# Nanobody Mutations at the Strand Face of a DUF3168 Domain

The target is a DUF3168 domain-containing protein, and the binder is a nanobody of 112 residues. Both are numbered sequentially along the chains shown.

Target sequence: MLLSEVREYLKTKIECPQWYIGKIDATKEQCIGIYSIRGPRNHIALGGLENTSYSTKAISILVHWGKNANIAEQKAQEVFNVLFGQDAVIGGKRVIDFKMITTEPIGVGTDKNNIYEYVIEVNIIHER

Starting nanobody: EVQLVESGGGLVQAGGSLRLSCVASGITGRLIIMAWYRQPPGNERDWVATIGILGTEYADSVKGRFTVSRDNAKNTLYLQMNSLEPEDTATYYCWDWRNDIWGQGTLVTVSS

The predicted pose of the binder on its target:
């Protein structure tokens, strides 16, 4: 499963002026970045999830959303809600589960331009 | 352009301590998730420690001996390495999640 396929799925559910993969342009007041996770959070118990029928795509989503704290939080919650508990087909593959690693959007404060940012981490369990 | 520069490597005897630093420059946003990796001579790059939104995590081989921390005002990631062993000999790299970039590395040599 490609990050671009995840982006296209999210674009059908979320209104956002600019989408990025593997980075963002922080000069935009409103954008969403989609990243592959590296490091220990990708080291889920492999015995139950690495069978021949299913694969896991681990991602992080950076929600970079303006100078109003309430609006930014609402947007991050909207992104979370289009994943948690939802049925989906992404890149022609049925999603078995969105396993939310973050149980809610995590506010990480503002950047140097006073733009509020939230992070969502999720494992997408999907058929091969 | 974001760049990462590691420092603080050197030669140390077993049981000694070192503190590594990674300074990020050219930052367009906040450093949210950062990690340390190491590459022993002739081996692949291995994960060491991560500092992120859910706290810190460590490889089993370094738990209790290494501590990752950061200073957001200075855009600097630290690795405090205590009780060093010869098996800790490697080039140590920092990594920034937001920009998916690596530093050039700093060599740590632990002698018996």
């Amino acid at each position: 499963m490609l990050l671009s396929e995840v982006r296209e799925y999210l674009k059908t559910k979320i209104e956002c002026p600019q989408w990025y993969i593997g980075k963002i342009d922080a000069t935009k007041e409103q954008c969403i970045g989609i990243y592959s996770i590296r490091g220990p959070r990708n080291h889920i118990a492999l015995g139950g999830l690495e069978n021949t029928s299913y694969s896991t795509k681990a991602i992080s989503i950076l929600v970079h959303w303006g100078k109003n704290a309430n609006i930014a939080e609402q947007k991050a919650q909207e992104v979370f809600n289009v994943l948690f508990g939802q049925d989906a087909v992404i890149g022609g593959k049925r999603v078995i589960d969105f396993k939310m690693i973050t149980t809610e959007p995590i506010g990480v404060g503002t950047d140097k331009n006073n733009i509020y940012e939230y992070v969502i981490e999720v494992n997408i369990i999907h058929e091969r | 352009e974001v760049q990462l520069v590691e420092s603080g490597g050197g030669l140390v005897q077993a049981g000694g301590s070192l503190r590594l630093s990674c300074v990020a420059s050219g930052i367009t946003g906040r450093l949210i998730i950062m990690a340390w990796y190491r590459q022993p001579p002739g081996n692949e790059r291995d994960w060491v420690a991560t500092i992120g939104i859910l706290g810190t995590e460590y490889a089993d081989s370094v738990k209790g001996r290494f501590t990752v921390s950061r200073d957001n005002a200075k855009n600097t990631l630290y690795l405090q390495m205590n009780s060093l062993e010869p098996e800790d000999t490697a080039t140590y790299y920092c990594w920034d999640w937001r920009n998916d970039i690596w530093g050039q590395g700093t060599l740590v040599t632990v002698s018996s």

All structures here are computer models, and every verdict on binding is likewise a calculation, not a measurement.

## The starting site

The nanobody sits against a face of target strands and the loops beside them. In CDR1, I32 packs on the target's V108 and V119, while the side chain of R30 hydrogen-bonds to the backbone of V108 and T110. In CDR2, I53 covers I106, V119 and E121, L54 covers I101 and T102, and E57 forms a salt bridge with R41. In CDR3, W97 packs on Y35, S60 and V119, R98 pairs with E117, and D100 pairs with R38. This design is the first reference; each trial is compared with the reference current at that point.

## CDR1 and its neighbors on the strands

Trial 1 combines T28S in CDR1 with W97S in CDR3. The pair is predicted to bind much more weakly, and the reference stays. In the reference, T28 only grazes the target's A26, D111 and K112, whereas W97 packs on Y35, S60 and V119. The variant has no reliable modelled pose, so its own contacts cannot be read. A likely reason is that serine is too small and polar to replace tryptophan's broad aromatic surface, though the trial does not separate the two mutations.

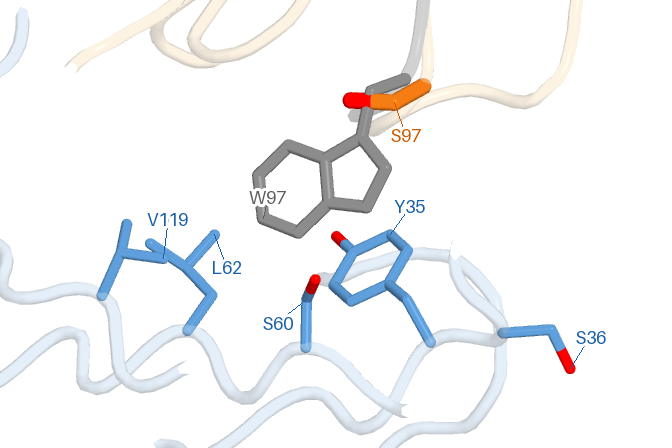
W97S, with the old side chain in gray, the new one in orange and the target's Y35, S36, S60, L62 and V119 in blue; the variant is laid onto the earlier design's pose. Dashes in these pictures mark polar contacts in a single prediction; only those that persist from model to model count as bonds in the text.

Trial 2 makes two conservative changes in CDR1, I27V and I32L. Predicted affinity decreases, and the reference is kept. I27 lies at the margin, lightly touching the target's K112; I32 is more central, packed on V108 and V119. Both replacements remain hydrophobic, and the model offers no trustworthy pose for them, so the contacts do not explain the loss.

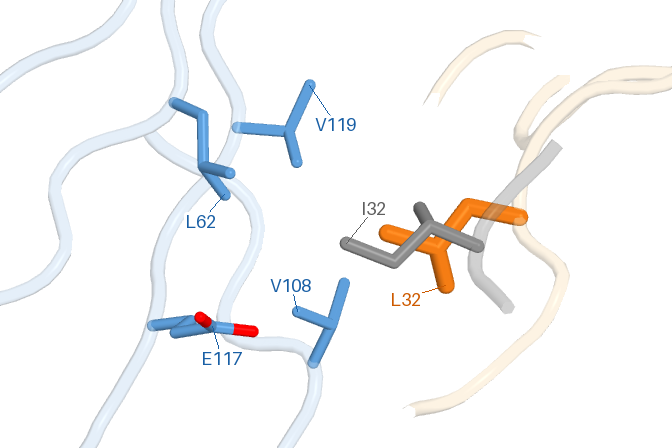
I32L, shown with the target's L62, V108, E117 and V119.

Trial 3 pairs I33P in CDR1 with I53V in CDR2. The predicted effect is strongly negative, and the reference does not change. I33 makes slight contact with the target's E121, while I53 packs on I106, V119 and E121. Again the variant cannot be placed with confidence. Proline restricts the backbone far more than isoleucine does, which may disturb CDR1, but the shortened side chain at 53 could also contribute.

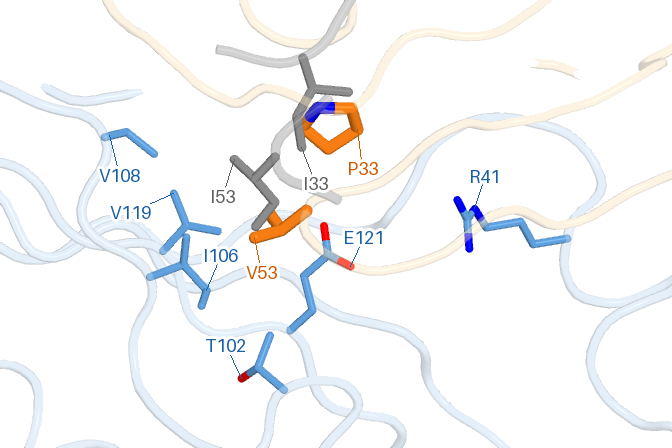
I53V and I33P, shown with the target's R41, T102, I106, V108, V119 and E121.

## CDR2 and CDR3 across the strand face

Trial 4 joins G55Q in CDR2 to D100E in CDR3. It comes out ahead in the prediction and becomes the new reference. G55 has no steady target contact; Q55 packs on the target's I101, hydrogen-bonds to N123 through its side chain and to E121 through its backbone. At position 100, the salt bridge with R38 gives way to packing on K23. The whole pose shifts: I32 gains L62 but loses V108, I33 gains Y35 and S60, and E57 loses its salt bridge with R41. The new contacts of Q55 plausibly help, since glutamine supplies a polar side chain where glycine has none, but the shift and the second mutation blur the credit.

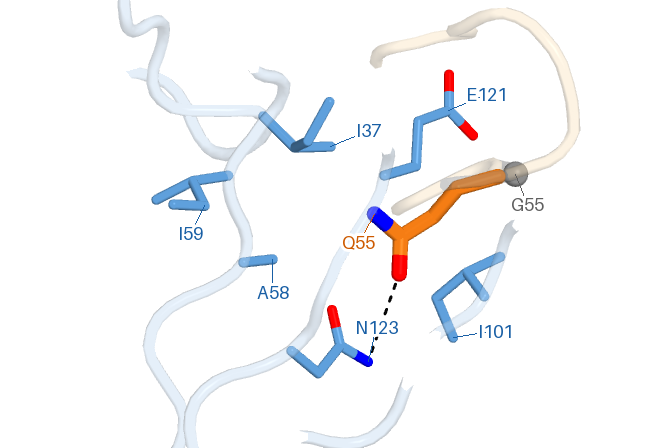
G55Q, shown with the target's I37, A58, I59, I101, E121 and N123; the old binder is laid onto the new pose.

Trial 5 introduces G52A in CDR2 and R98K in CDR3. The pair is predicted to bind more tightly, and both mutations are carried forward. G52 merely brushes the target's E121, while A52 packs on I37. K98 keeps the salt bridge with E117 that R98 made and adds packing on L62. Elsewhere I32 regains V108, while I53 loses I106. A small nonpolar side chain at 52 and a retained positive charge at 98 both fit the result, without showing which matters more.

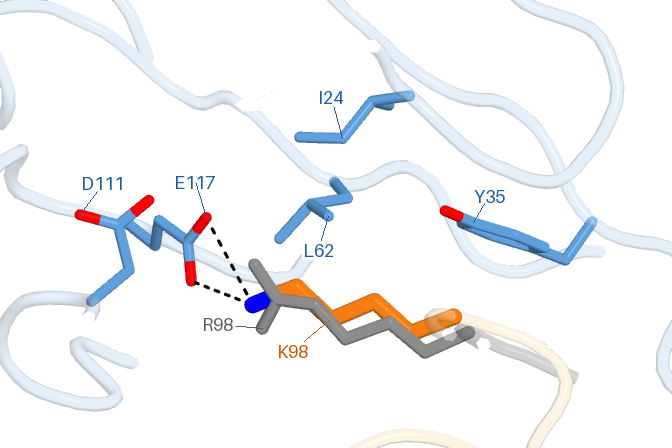
R98K, shown with the target's I24, Y35, L62, D111 and E117.

Trial 6 enlarges two neighbors in CDR2, with A52V and L54W. It falls far behind in the prediction, leaving the reference in place. A52 packs on the target's I37; L54 packs on I101 and T102 and makes a backbone hydrogen bond to E121. No dependable pose emerges for the variant. Both new side chains are nonpolar but bulkier, so crowding is a reasonable inference, with the share of each mutation unresolved.

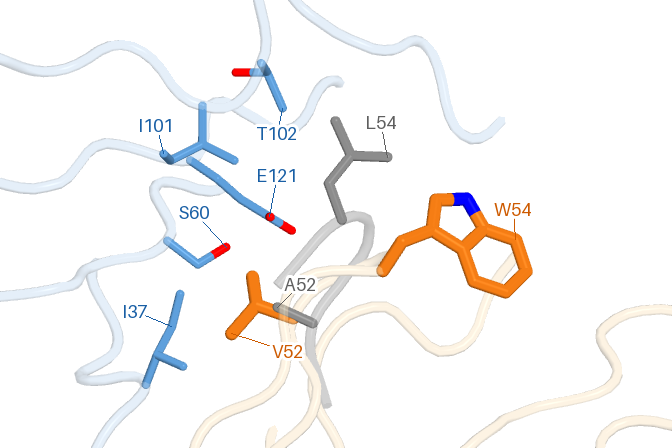
L54W and A52V, shown with the target's I37, S60, I101, T102 and E121; the variant is laid onto the earlier design's pose.

Trial 7 changes two CDR3 residues, W97M and E100D. Predicted affinity increases, and this version becomes the reference. W97, which by now packs only on the target's Y35, is replaced by a methionine that lightly touches G22, K23, Y35 and S36. D100 still packs on K23, as E100 did. The clearest gain is a backbone hydrogen bond from K98 to Y35, which may contribute; the contacts at the mutated positions do not themselves account for the improvement.

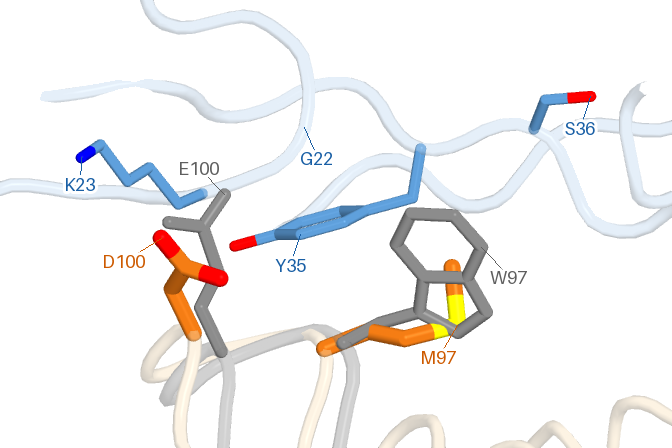
W97M and E100D, shown with the target's G22, K23, Y35 and S36.

## The hydrophobic strip under CDR1 and CDR2

Trial 8 tests I32L together with I53V. The combination is predicted to be essentially neutral, so the reference stays. L32 keeps its packing on the target's V108 but gives up V119. V53 retains everything I53 had: packing on I106 and V119, and a backbone hydrogen bond to E121. K98 loses its backbone hydrogen bond to Y35. Keeping both side chains nonpolar probably preserves most of the fit.

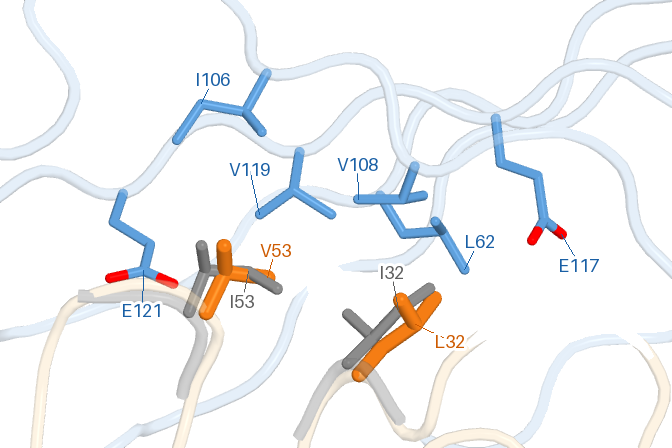
I53V and I32L, shown with the target's L62, I106, V108, E117, V119 and E121.

Trial 9 places I53L beside L54D in CDR2. It is predicted to be harmful, and neither mutation is kept. L53 still packs on the target's I106 and V119 and adds E121. D54, however, loses the packing that L54 had on I101, T102 and I106, keeping only the backbone hydrogen bond to E121. Its negative charge also lies near that of E121, so lost hydrophobic contact and repulsion are the likely causes.

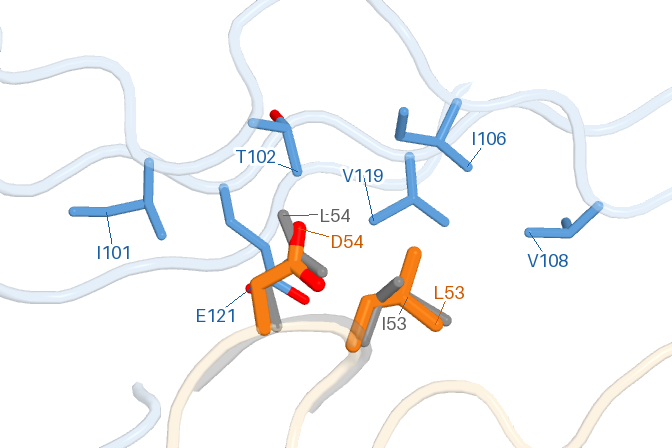
I53L and L54D, shown with the target's I101, T102, I106, V108, V119 and E121.

Trial 10 makes two small changes in CDR1, G29A and I33V. The variant comes out behind in the prediction, and the reference is retained. G29 only skims the target's T110, and A29 has no steady contact. Position 33 packs on Y35 before and after. K98 loses its backbone hydrogen bond to Y35, but the same loss accompanies a neutral result in trial 8, so the contacts leave this decrease unexplained.

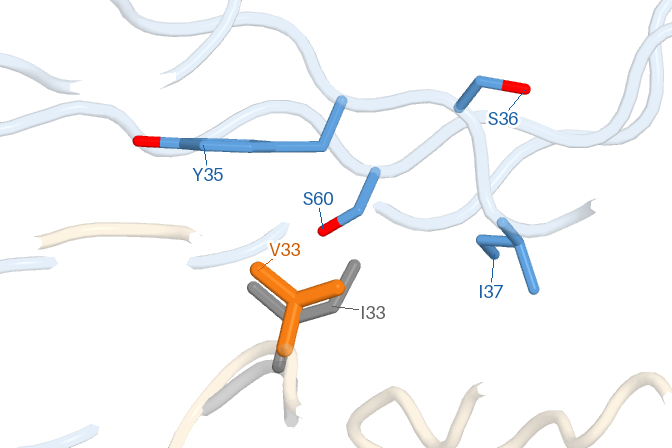
I33V, shown with the target's Y35, S36, I37 and S60.

Trial 11 combines G29S in CDR1 with L54M in CDR2. Predicted affinity is about level with the reference, which stays. S29 lightly touches the target's V108, T110, D111 and E117. M54 keeps its packing on T102 and its backbone hydrogen bond to E121, but loses I101 and I106. Methionine is still nonpolar, which may be why the reduced packing is tolerated.

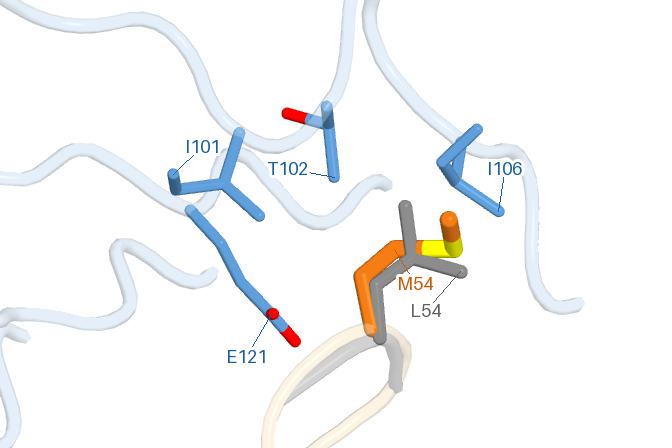
L54M, shown with the target's I101, T102, I106 and E121.

Trial 12 pairs T28Q with I32V, both in CDR1. The predicted effect is close to nil, and the reference is unchanged. T28 packs on the target's D111 and K112; Q28 does too, and its side chain adds hydrogen bonds to T110 and to the backbone of D111. V32 packs on V108 and V119 just as I32 did. The extra polar contacts apparently bring little net benefit, though a small cost from V32 could be masking one.

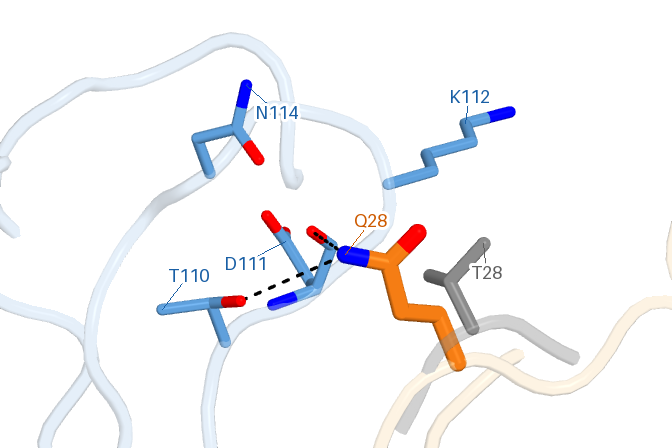
T28Q, shown with the target's T110, D111, K112 and N114.

## CDR2 between the strands and the loop

Trial 13 sets L54N in CDR2 alongside K98R in CDR3. The pair is predicted to bind more weakly and is not adopted. N54 retains the target's T102 and the backbone hydrogen bond to E121, but loses I101 and I106. R98 preserves K98's contacts with Y35, L62 and E117 and adds a salt bridge with D111. Q55 loses its backbone hydrogen bond to E121. A polar asparagine is a poor match for this hydrophobic patch, which probably outweighs the added salt bridge.

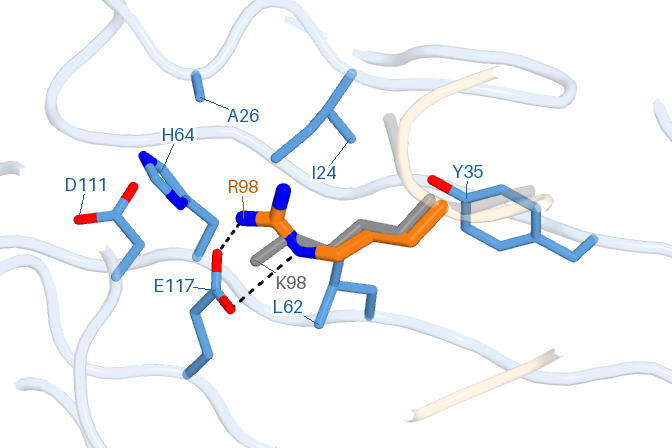
K98R, shown with the target's I24, A26, Y35, L62, H64, D111 and E117.

Trial 14 brings T50W and A59N together in CDR2. It is predicted to be severely harmful, and the reference remains. T50 packs on the target's I37 and hydrogen-bonds to its backbone through the side chain. W50 packs on I37 and R38 but lacks that hydrogen bond. Residue 59 has no steady contact in either version. Nearby, A52 loses I37 and W47 loses G39. Tryptophan's bulk and the missing hydrogen bond are plausible reasons, although A59N is not ruled out.

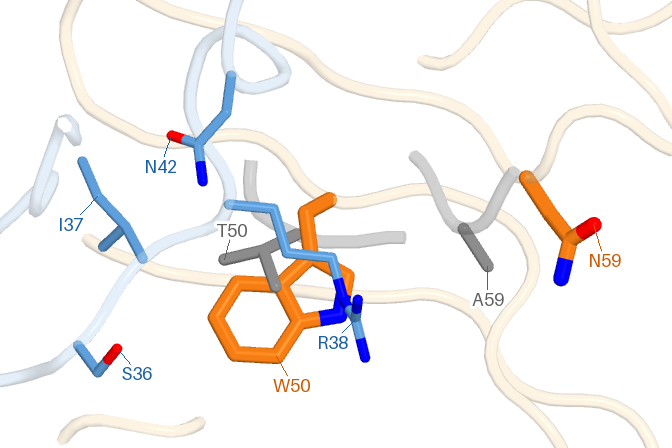
T50W and A59N, shown with the target's S36, I37, R38 and N42.

Trial 15 tests I53R with Y58M in CDR2. The predicted effect is negative, and the reference holds. R53 packs on the target's V108 and V119 and keeps the backbone hydrogen bond to E121, but loses I106. Residue 58 grazes R38 before and after, while I32 loses V119. A charged side chain on this largely hydrophobic strip likely costs more than its remaining contacts return.

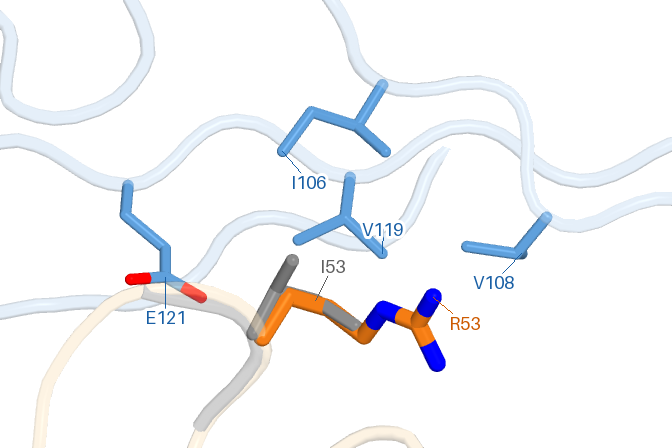
I53R, shown with the target's I106, V108, V119 and E121.

Trial 16 combines I33L in CDR1 with A59D in CDR2. It is predicted to be harmless but no better, so the reference stands. L33 packs on the target's Y35 as I33 did, and D59 gains a hydrogen bond to N42. Against that, A52 loses I37, and Q55 loses its hydrogen bonds to E121 and N123. The gain and the losses may roughly cancel.

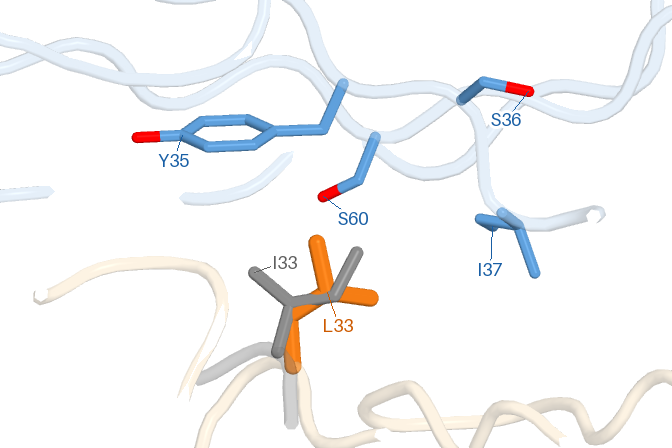
I33L, shown with the target's Y35, S36, I37 and S60.

## The best predicted design

The best design is the reference set in trial 7. It carries G52A, G55Q, W97M and R98K, with position 100 back to its original aspartate, and is predicted to bind much more tightly than the start.

Final nanobody: EVQLVESGGGLVQAGGSLRLSCVASGITGRLIIMAWYRQPPGNERDWVATIAILQTEYADSVKGRFTVSRDNAKNTLYLQMNSLEPEDTATYYCWDMKNDIWGQGTLVTVSS

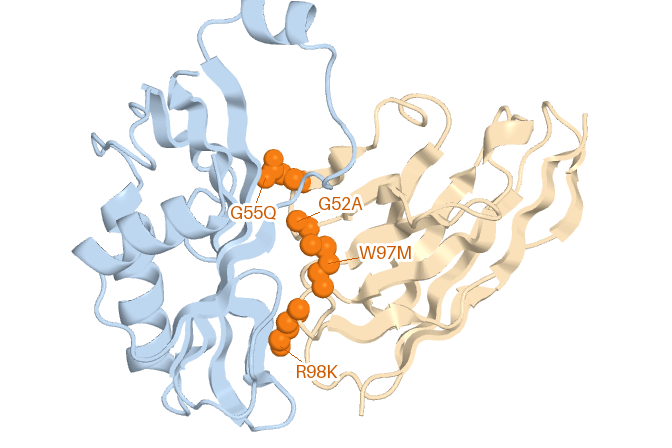
The whole final complex, with the target in pale blue, the binder in pale orange and the side chains that differ from the start as orange spheres.

## What this target wants from a binder

The predictions favor a nonpolar strip in the binder at positions 32, 53 and 54, facing the target's I101, I106, V108 and V119. Valine is tolerated at 32 and 53, and methionine at 54. Both trials that put a polar or acidic residue at 54 come out behind, as does the one with arginine at 53, each alongside a second mutation. At position 33, isoleucine or leucine suits the contact with Y35, while the trials with valine and proline fare worse.

Next to I37, the binder does best with modest side chains: alanine at 52 and threonine at 50. The trials with valine at 52 and tryptophan at 50 or 54 lose heavily, which advises against bulk here, though none isolates a single mutation. Glutamine at 55 is a promising polar partner for N123 and E121.

In CDR3, a positive charge at 98 suits E117; lysine is favored over arginine, but only in paired trials. An acidic residue at 100 lies near K23, and the trials do not separate aspartate from glutamate. Position 97 accepts methionine, while serine appears only in a trial that fares much worse. Above all, the predictions favor keeping the hydrophobic strip intact and placing polar or charged groups where the target offers a partner.